# Design review: an antibody Fv against a Planctomycetota phosphoesterase

An arginine projects from a helix of the target, a phosphoesterase from Planctomycetota, in a site it shares with leucines, a methionine and several glutamates. The binder is an antibody Fv whose heavy chain (HC) and light chain (LC) both reach this residue. All structures and outcomes here are computed, and none has been checked by experiment.

Target sequence, possibly one domain of the protein: MKIGVVSDTHGHTLGTLAAARMLESLELKTVLHCGDIGSTEIPQLLAQFDMHYVTGNVDYDRAALGEAIERLGQHFYGRFGEIELAGRKIALLHSDDHLRFREVQLSGQYDLVCYGHTHQRLIEFQGKTMVLNPGAIYRASPHSIAMVDLATMEAEIIPL

Starting design: VH: EVQLQQSGAELVRPGASVKLSCTASGFSFTFYVIHWVKQRPEQGLEWIGRIILAVDIIRYAPKFQDKATITADTSSNTAYLQLSSLTSEDTAVYYCTREYIGTPEMKEYWGQGTTLTVSS VL: DIQMTQTTSSLSASLGDRVTISCRASQDIFKFVNWYQQKPDGTVKLLIYYANNLYSGVPSRFSGSGSGTDYSLTISNLEQEDIATYFCQQYFKRPYTFGGGTKVEIK

Predicted complex (target, then binder):
Amino acid sequence: MKIGVVSDTHGHTLGTLAAARMLESLELKTVLHCGDIGSTEIPQLLAQFDMHYVTGNVDYDRAALGEAIERLGQHFYGRFGEIELAGRKIALLHSDDHLRFREVQLSGQYDLVCYGHTHQRLIEFQGKTMVLNPGAIYRASPHSIAMVDLATMEAEIIPL
Amino acid sequence: EVQLQQSGAELVRPGASVKLSCTASGFSFTFYVIHWVKQRPEQGLEWIGRIILAVDIIRYAPKFQDKATITADTSSNTAYLQLSSLTSEDTAVYYCTREYIGTPEMKEYWGQGTTLTVSS
Amino acid sequence: DIQMTQTTSSLSASLGDRVTISCRASQDIFKFVNWYQQKPDGTVKLLIYYANNLYSGVPSRFSGSGSGTDYSLTISNLEQEDIATYFCQQYFKRPYTFGGGTKVEIK
């Protein structure tokens, strides 16, 4: 099972459209969003995917975002998500809560920790746990998404 | 600017097969999609399928699943559309298109079209 | 499959007129619609992408609008070179279906 990971869309329509086209072309059906969604238009742009969202530090109207996401039949976890896919335990968060981010990375409970906030793409390991930032759709050079093969626990950063 | 050059007009008999080609000039990108489109005057435009060269993913519209075979040769920057068991309903103009993926602005180019006539 | 319906197959208008061409999807396509121009010689060009974004090099007299299932293409000041057939295409879900086309002619 291959999944997509995106973050930090910040309400930017054309950047998110480019990400959506890449995700669709790579036939990625399940996609995680690591927060800083930015507007209720972003869920609309990603409506074709089985999306899993957390909020970031700029997502002030969490109720409006949650309603928009759930109306599309997608998944909204608030600030922190625990997701099981293809037998892998995945933590999803933005990382603006530094204490929680450190605890999650060090817990040994997860195969994958997906985060955003820094706009810096990164793939690293903490013990068995892959710690992944897909980069950002907004204010990054280059913008990027990530793909993770949950069968092999291999990941790739895909520039936009 | 990218240009798509399609093969010349074809006149074929019912029951035969034909292979149409589409060659791109210019720069080759890692993530682009080649689409094939059929046009008949009464049926309008129909999406046949697509190929993504970088990852060798090929998908067809259900109605063309058993009619069309899309292939490509990356060394010559050429995509192919093969049509089998030809009937008069296959008489049409066939377009190829190239869509670039991952840019904020859409980039898409169309070939000039190839006329296929199936006649007994 | 998502059906795209252009109920008007042809229309006639005068030079300088404002022309609006409609396209309806059988389900919500979330603005994943392109508009194409096909000239009489068969040449096809993209005009508008993602419902309302002007493609590079396309004259500003062309615009797109809509959401949900209802979309339109507008030519604000019809010119002789705009004699063509106009197609919408959805790309929300495969197969990427086209509308039947609307032919624009000068009176």
């Amino acid at each position: 099972m291959k999944i997509g990971v995106v973050s930090d869309t910040h309400g930017h329509t054309l950047g998110t459209l480019a990400a959506a086209r890449m995700l669709e072309s790579l036939e990625l059906k399940t996609v995680l969003h690591c927060g800083d969604i930015g507007s209720t238009e972003i869920p609309q742009l990603l409506a074709q995917f089985d999306m899993h969202y957390v909020t970031g530090n700029v997502d002030y109207d969490r109720a409006a975002l949650g309603e928009a996401i759930e109306r599309l039949g997608q998944h909204f976890y608030g600030r922190f998500g625990e997701i099981e896919l293809a037998g892998r335990k995945i933590a999803l968060l933005h990382s603006d809560d530094h204490l929680r981010f450190r605890e999650v990375q060090l817990s040994g409970q997860y195969d994958l920790v997906c985060y955003g906030h820094t706009h810096q793409r990164l793939i690293e390991f903490q013990g068995k746990t892959m710690v992944l930032n897909p980069g950002a759709i907004y204010r990054a050079s280059p913008h990027s998404i990530a793909m993770v093969d949950l069968a092999t626990m291999e990941a790739e950063i895909i520039p936009l | 600017e990218v240009q798509l050059q399609q093969s010349g007009a074809e006149l074929v008999r019912p029951g035969a097969s034909v292979k149409l080609s589409c060659t791109a000039s210019g720069f080759s990108f890692t993530f682009y999609v080649i689409h094939w489109v059929k046009q008949r005057p009464e049926q309008g435009l129909e999406w046949i399928g697509r190929i993504i060269l970088a990852v060798d993913i090929i998908r067809y519209a259900p109605k063309f699943q058993d009619k069309a075979t899309i292939t490509a040769d990356t060394s010559s920057n050429t995509a192919y559309l093969q049509l089998s068991s030809l009937t008069s309903e296959d008489t049409a103009v066939y377009y190829c298109t190239r869509e670039y993926i991952g840019t904020p602005e859409m980039k898409e180019y169309w070939g000039q079209g190839t006329t296929l006539t199936v006649s007994s | 499959d998502i059906q795209m319906t252009q109920t008007t197959s042809s229309l006639s208008a005068s030079l300088g007129d404002r022309v609006t061409i409609s396209c309806r999807a059988s389900q919500d396509i979330f603005k994943f619609v392109n508009w194409y121009q096909q000239k009489p010689d068969g040449t096809v060009k993209l005009l508008i992408y993602y419902a309302n974004n002007l493609y590079s090099g396309v004259p500003s007299r062309f615009s797109g609008s809509g959401s949900g299932t209802d979309y339109s293409l507008t030519i604000s000041n019809l010119e002789q070179e705009d004699i063509a057939t106009y197609f919408c295409q959805q790309y929300f879900k495969r197969p990427y279906t086209f509308g039947g086309g609307t032919k624009v002619e000068i009176k």

Numbering runs sequentially along each chain and follows no antibody scheme. Binder residues carry HC or LC, and residues without a prefix belong to the target.

At the start, that arginine, Arg21, forms a salt bridge with HC Glu99 and lies against HC Ile101 and LC Tyr91. Binder arginines pair with Glu24 and Glu27, while LC aromatic rings cover Leu17 and Leu45. Each candidate makes one mutation in the working design, the best design so far.

## The CDR3 loops and the Arg21 helix

The model suggests that HC Ile101Tyr leaves affinity for the target far lower than before. The isoleucine, in CDR-H3, rests against Arg21 and Met22, whereas the tyrosine candidate cannot be placed reliably on the target. A long aromatic side chain may not fit so close to the helix.

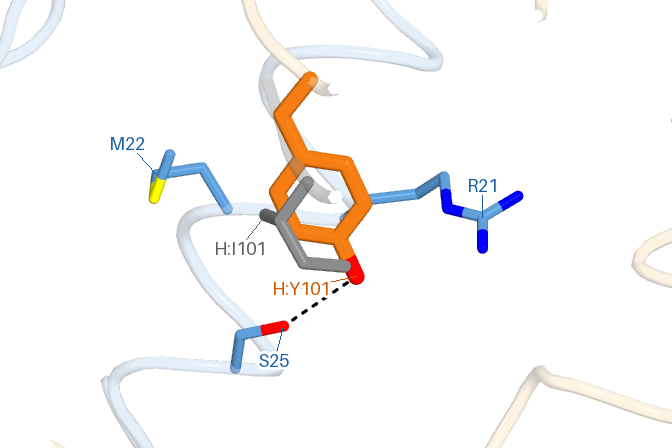
HC Ile101Tyr, with the old side chain in gray, the new one in orange, and target Arg21, Met22 and Ser25 in blue. Throughout, dashed lines are the polar contacts of just the one model drawn; the text goes by what most predictions agree on, which may be fewer bonds.

With HC Ile101Pro, the complex is predicted to form much less readily. Again no dependable binding geometry emerges. Proline restricts the backbone and lacks isoleucine's reach toward Arg21 and Met22, so the two results suggest that both side-chain shape and loop shape matter. HC Ile101 stays.

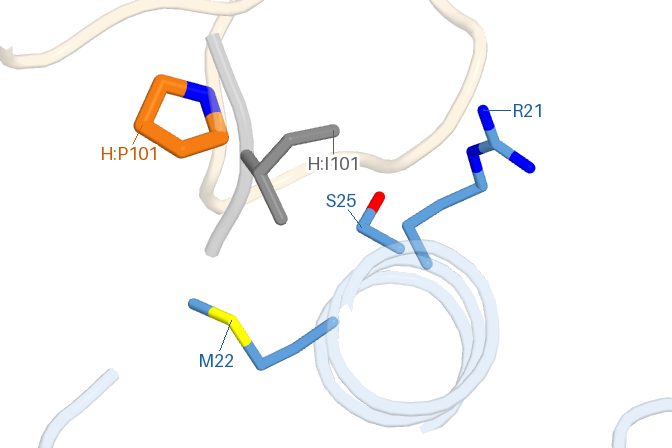
HC Ile101Pro laid onto the working design's pose, with target Arg21, Met22 and Ser25.

With LC Arg94Tyr installed in CDR-L3, the Fv is expected to be a far inferior binder. Salt bridges to Glu24 and Glu27 give way to a hydrogen bond and packing with Glu24 alone, and the Fv shifts on the target. HC Pro104 moves from Leu14 to Leu17 and LC Tyr96 gains a hydrogen bond to Arg21, but HC Phe31 leaves Met22 and HC Arg50 loses its bridge to Glu27. The positive charge probably helps align the whole interface, and it is kept.

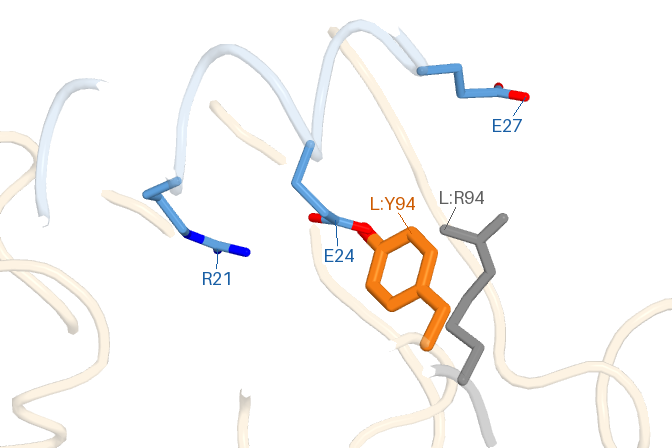
LC Arg94Tyr beside target Arg21, Glu24 and Glu27.

## The light-chain aromatics and the CDR-H3 glycine

Judged against the working design, the LC Phe32Leu candidate has a much looser predicted hold. The CDR-L1 phenylalanine spans Leu17 and Leu45, while leucine only grazes Leu17 and Gln48. LC Tyr50 gains a hydrogen bond to Glu41, which apparently cannot replace that hydrophobic cover. The mutation is dropped.

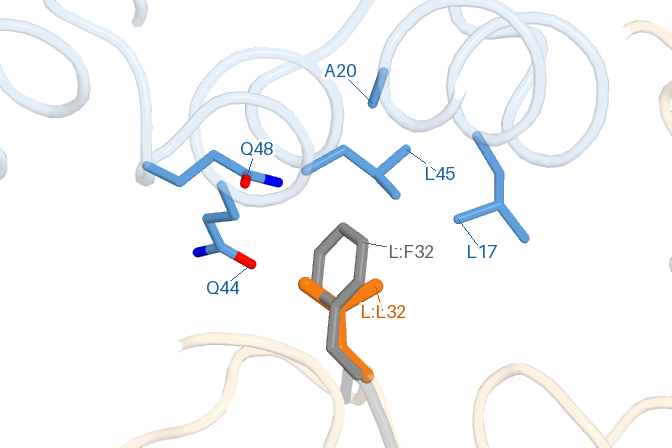
LC Phe32Leu among target Leu17, Ala20, Gln44, Leu45 and Gln48.

Against the working design, HC Gly102Phe loses heavily on predicted binding. The CDR-H3 glycine only skims Ala18, Met22 and Leu160. Phenylalanine lies against Arg21 and Met22, and HC Ile57 picks up Leu26, while LC Phe30 loses Gln44. These contacts do not explain so large a decline, though the loop may need glycine's small size or backbone freedom. Glycine stays.

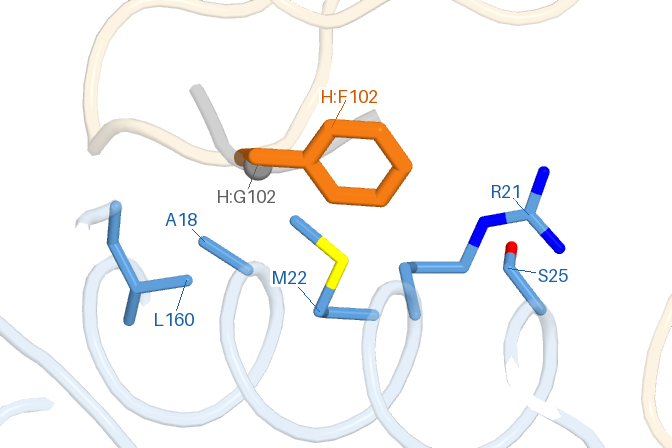
HC Gly102Phe with target Ala18, Arg21, Met22, Ser25 and Leu160.

The computed effect of LC Phe92Tyr on binding is strongly negative. In CDR-L3, phenylalanine covers Ala47 and Gln48 on a target loop. Tyrosine keeps only Gln48, and HC Phe31 also comes away from Met22. The fit seems too exact to take even an added hydroxyl, and the candidate is set aside.

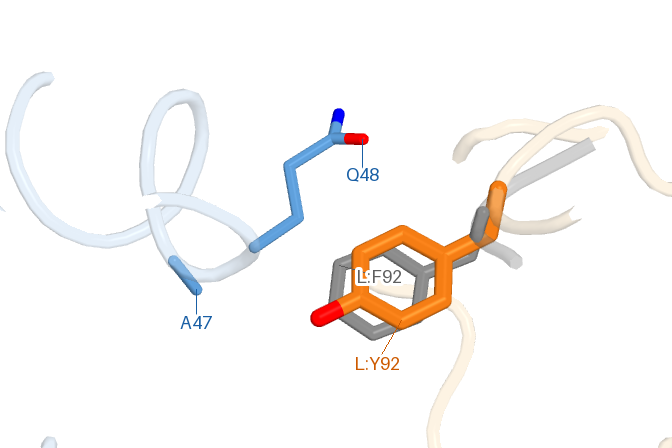
LC Phe92Tyr next to target Ala47 and Gln48.

The model suggests that LC Phe92Gln leaves affinity far below that of the working design. With a flexible amide replacing the ring that meets Ala47 and Gln48, the prediction settles on no trustworthy arrangement. Together with the tyrosine result, this points to a preference for the plain phenyl ring, which remains.

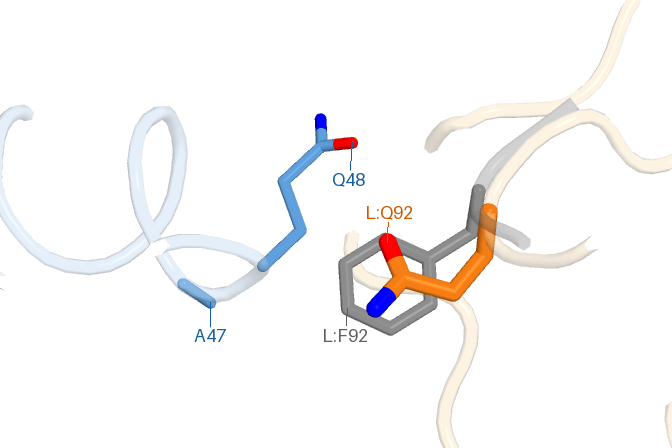
LC Phe92Gln superimposed on the working design's pose, with target Ala47 and Gln48.

Upon the LC Phe32Ile mutation, the modelled complex forms less readily. Isoleucine preserves the packing with Leu17 and Leu45, which may be why it costs less than leucine. LC Tyr49 also gains Leu14, LC Tyr91 gains Leu17, and LC Tyr50 hydrogen-bonds to Glu41. The contacts alone do not account for the decline, but a flat ring may cover the leucines more fully. Phenylalanine is retained.

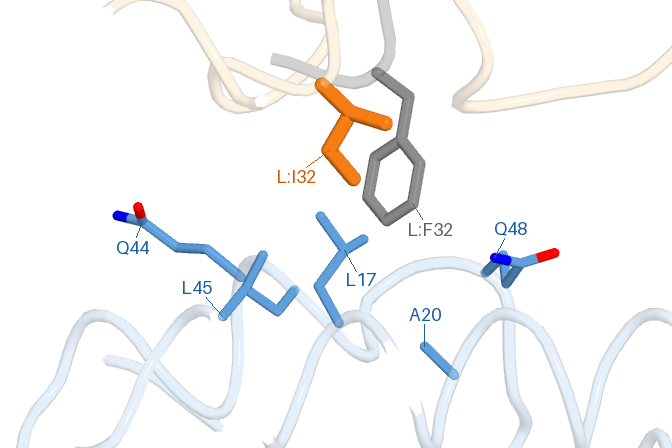
LC Phe32Ile among target Leu17, Ala20, Gln44, Leu45 and Gln48.

With HC Gly102Asp in place, the Fv is predicted to be a much poorer binder. No reliable complex is found, so its contacts are unknown. Glycine's neighbours Ala18, Met22 and Leu160 have nonpolar side chains, and aspartate plausibly adds an unwelcome charge to the cost of losing glycine. It is not adopted.

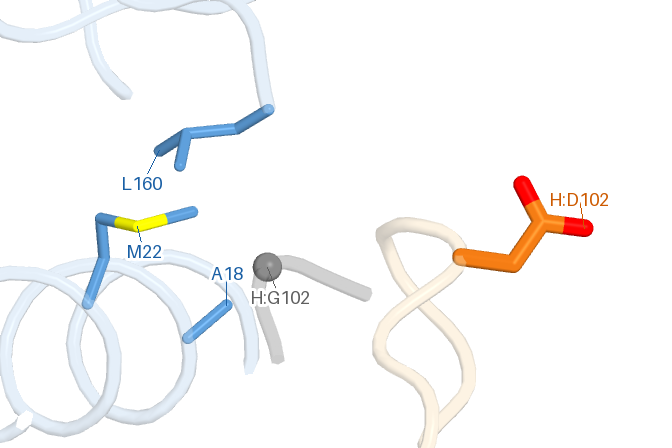
HC Gly102Asp laid onto the working design's pose, with target Ala18, Met22 and Leu160.

Compared with the working design, the HC Gly102Tyr candidate's computed grip is far looser. Tyrosine turns glycine's faint contact with Met22 into close packing, but HC Ile101 loses Met22 and LC Phe32 loses Leu17. Aromatic and acidic replacements all fare badly, suggesting that this position tolerates a side chain poorly. It remains glycine.

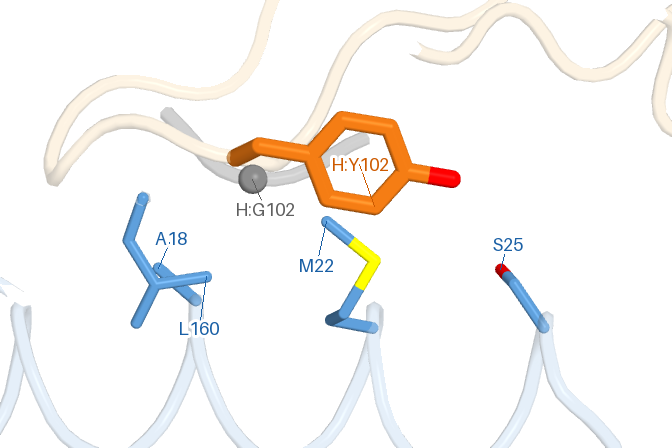
HC Gly102Tyr with target Ala18, Met22, Ser25 and Leu160.

LC Tyr91His is predicted to lose to the working design on binding by a wide margin. The CDR-L3 tyrosine lies against Arg21, which histidine hardly reaches. HC Ile57 gains Leu26, but LC Phe30 loses Gln44 and LC Phe92 loses Ala47. Tyrosine's larger, electron-rich ring is probably the better partner for an arginine, and it stays.

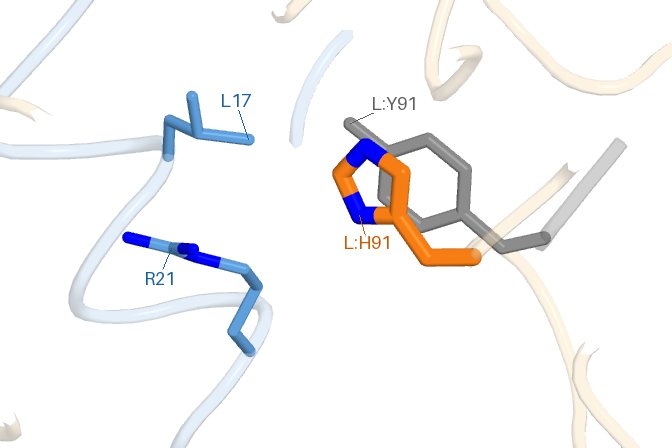
LC Tyr91His beside target Leu17 and Arg21.

## The light-chain surface from Thr13 to Gln48

The predicted effect of LC Asn53Tyr on binding is positive. Asparagine at this CDR-L2 position only brushes Leu14, whereas tyrosine settles against both Thr13 and Leu14, with no contacts changing elsewhere. The ring likely helps by covering nonpolar helix surface that the short amide leaves open. The mutation joins the working design.

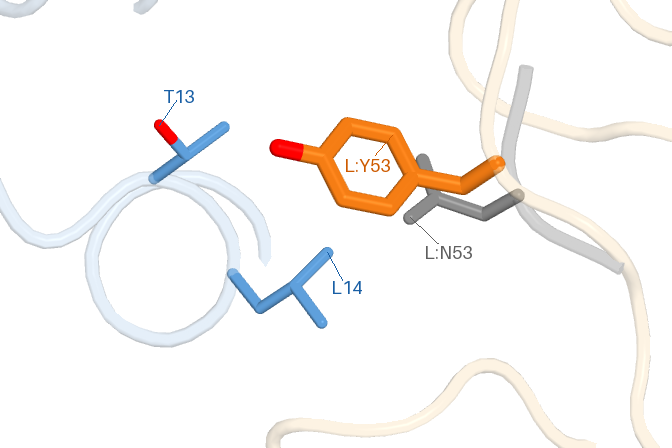
LC Asn53Tyr with target Thr13 and Leu14.

The model suggests that LC Phe92Trp leaves affinity far lower than in this updated working design. Tryptophan meets Ala47 and Gln48 just as phenylalanine does, so the contacts offer no explanation. Since tyrosine and glutamine also do poorly, a close match to phenylalanine's shape is a reasonable inference. LC Phe92 is kept.

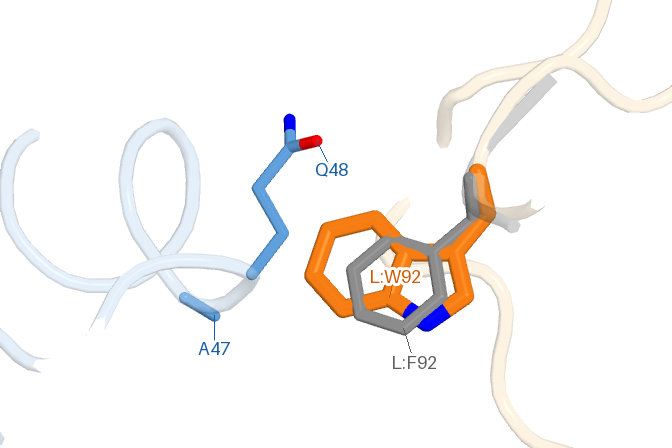
LC Phe92Trp next to target Ala47 and Gln48.

After LC Phe32Pro, the complex is expected to form far less readily. Proline gives up Leu17 and Leu45 and makes no lasting contact with the target, and LC Tyr53 loses Thr13. HC Pro104 gains Leu17 and LC Tyr50 hydrogen-bonds to Glu41, but the missing ring, perhaps with a distorted loop, appears to outweigh these gains. The working design is unchanged.

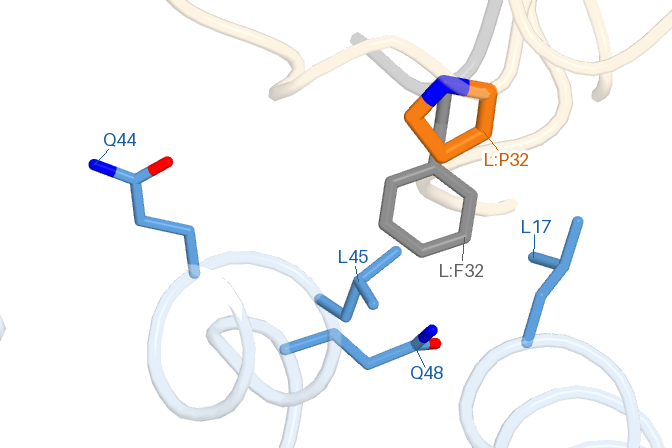
LC Phe32Pro with target Leu17, Gln44, Leu45 and Gln48.

## CDR-H2 and the stretch from Met22 to Glu27

With HC Ile52Phe installed, the Fv is predicted to be a superior binder. Isoleucine rests on Ser25 alone, while phenylalanine extends to Met22 and Leu26 as well. HC Arg50 also gains a hydrogen bond to the Glu24 backbone. The larger ring probably fills out a hydrophobic patch at the end of the helix. It is carried forward alongside LC Asn53Tyr.

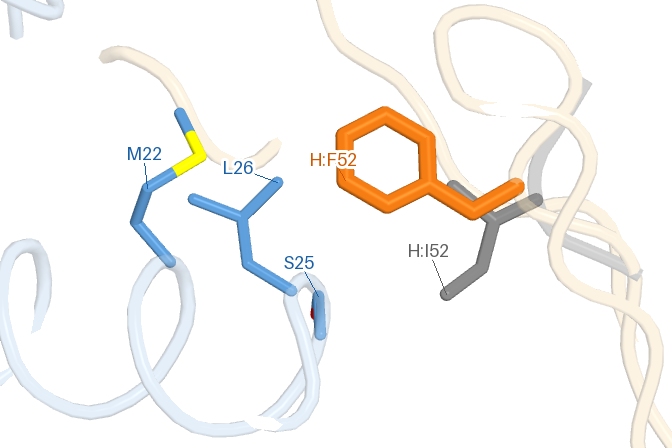
HC Ile52Phe with target Met22, Ser25 and Leu26.

Judged against that working design, the HC Arg59Ile candidate's modelled hold is neither appreciably firmer nor looser. Arginine both lies against Glu27 and forms a salt bridge with it, and isoleucine keeps only the packing. The bridge may add little because LC Arg94 also pairs with Glu27. The mutation is not taken up.

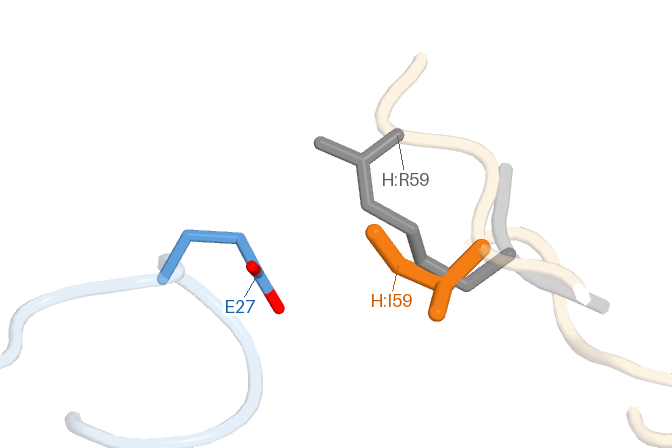
HC Arg59Ile beside target Glu27.

Against the working design, HC Arg59Asn roughly ties on predicted binding. A hydrogen bond to Glu27 replaces the salt bridge and packing. HC Arg50 moves its backbone hydrogen bond from Glu24 to Ser25 and also leans on Ser25. The position seems to accept quite different chemistries, and with nothing gained, arginine stays.

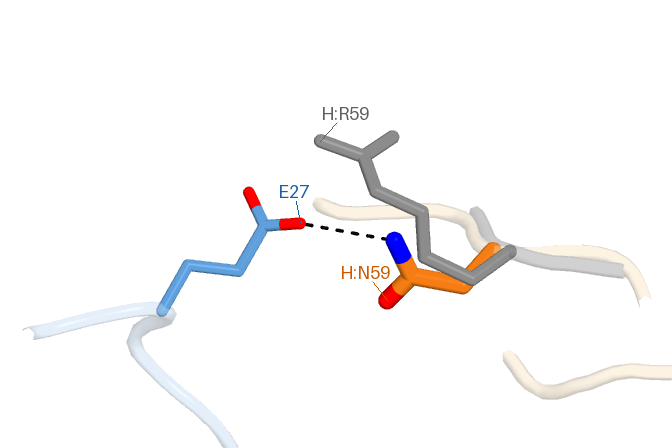
HC Arg59Asn beside target Glu27.

## The whole interface

The best design overall combines LC Asn53Tyr and HC Ile52Phe. Its interface is modelled with confidence, and its predicted binding is far better than the starting design's.

Final design: VH: EVQLQQSGAELVRPGASVKLSCTASGFSFTFYVIHWVKQRPEQGLEWIGRIFLAVDIIRYAPKFQDKATITADTSSNTAYLQLSSLTSEDTAVYYCTREYIGTPEMKEYWGQGTTLTVSS VL: DIQMTQTTSSLSASLGDRVTISCRASQDIFKFVNWYQQKPDGTVKLLIYYANYLYSGVPSRFSGSGSGTDYSLTISNLEQEDIATYFCQQYFKRPYTFGGGTKVEIK

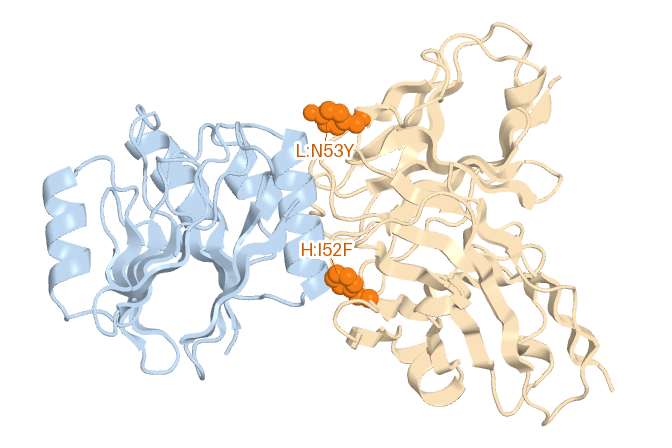
The final complex, with the target in pale blue, the binder in pale orange, and the side chains from LC Asn53Tyr and HC Ile52Phe as orange spheres.

The predictions favor preserving the residues around Arg21 and Met22: a branched aliphatic side chain at HC 101, glycine at HC 102 and tyrosine at LC 91. They also favor phenylalanine at LC 32 over Leu17 and Leu45, phenylalanine at LC 92 against Ala47 and Gln48, and arginine at LC 94 facing Glu24 and Glu27. Charge appears optional at HC 59. In the final model Arg21 still pairs with HC Glu99 but also sits near the like charge of HC Arg50, and no candidate tests either binder position.

The predicted gains come from aromatic rings placed where a smaller residue leaves nearby nonpolar surface uncovered: tyrosine at LC 53 over Thr13 and Leu14, and phenylalanine at HC 52 over Met22, Ser25 and Leu26. The same predictions argue against adding bulk or proline at HC 101, adding bulk or negative charge at HC 102, removing the charge at LC 94, or reshaping the rings at LC 32, 91 and 92, even when the replacement keeps the same contacts.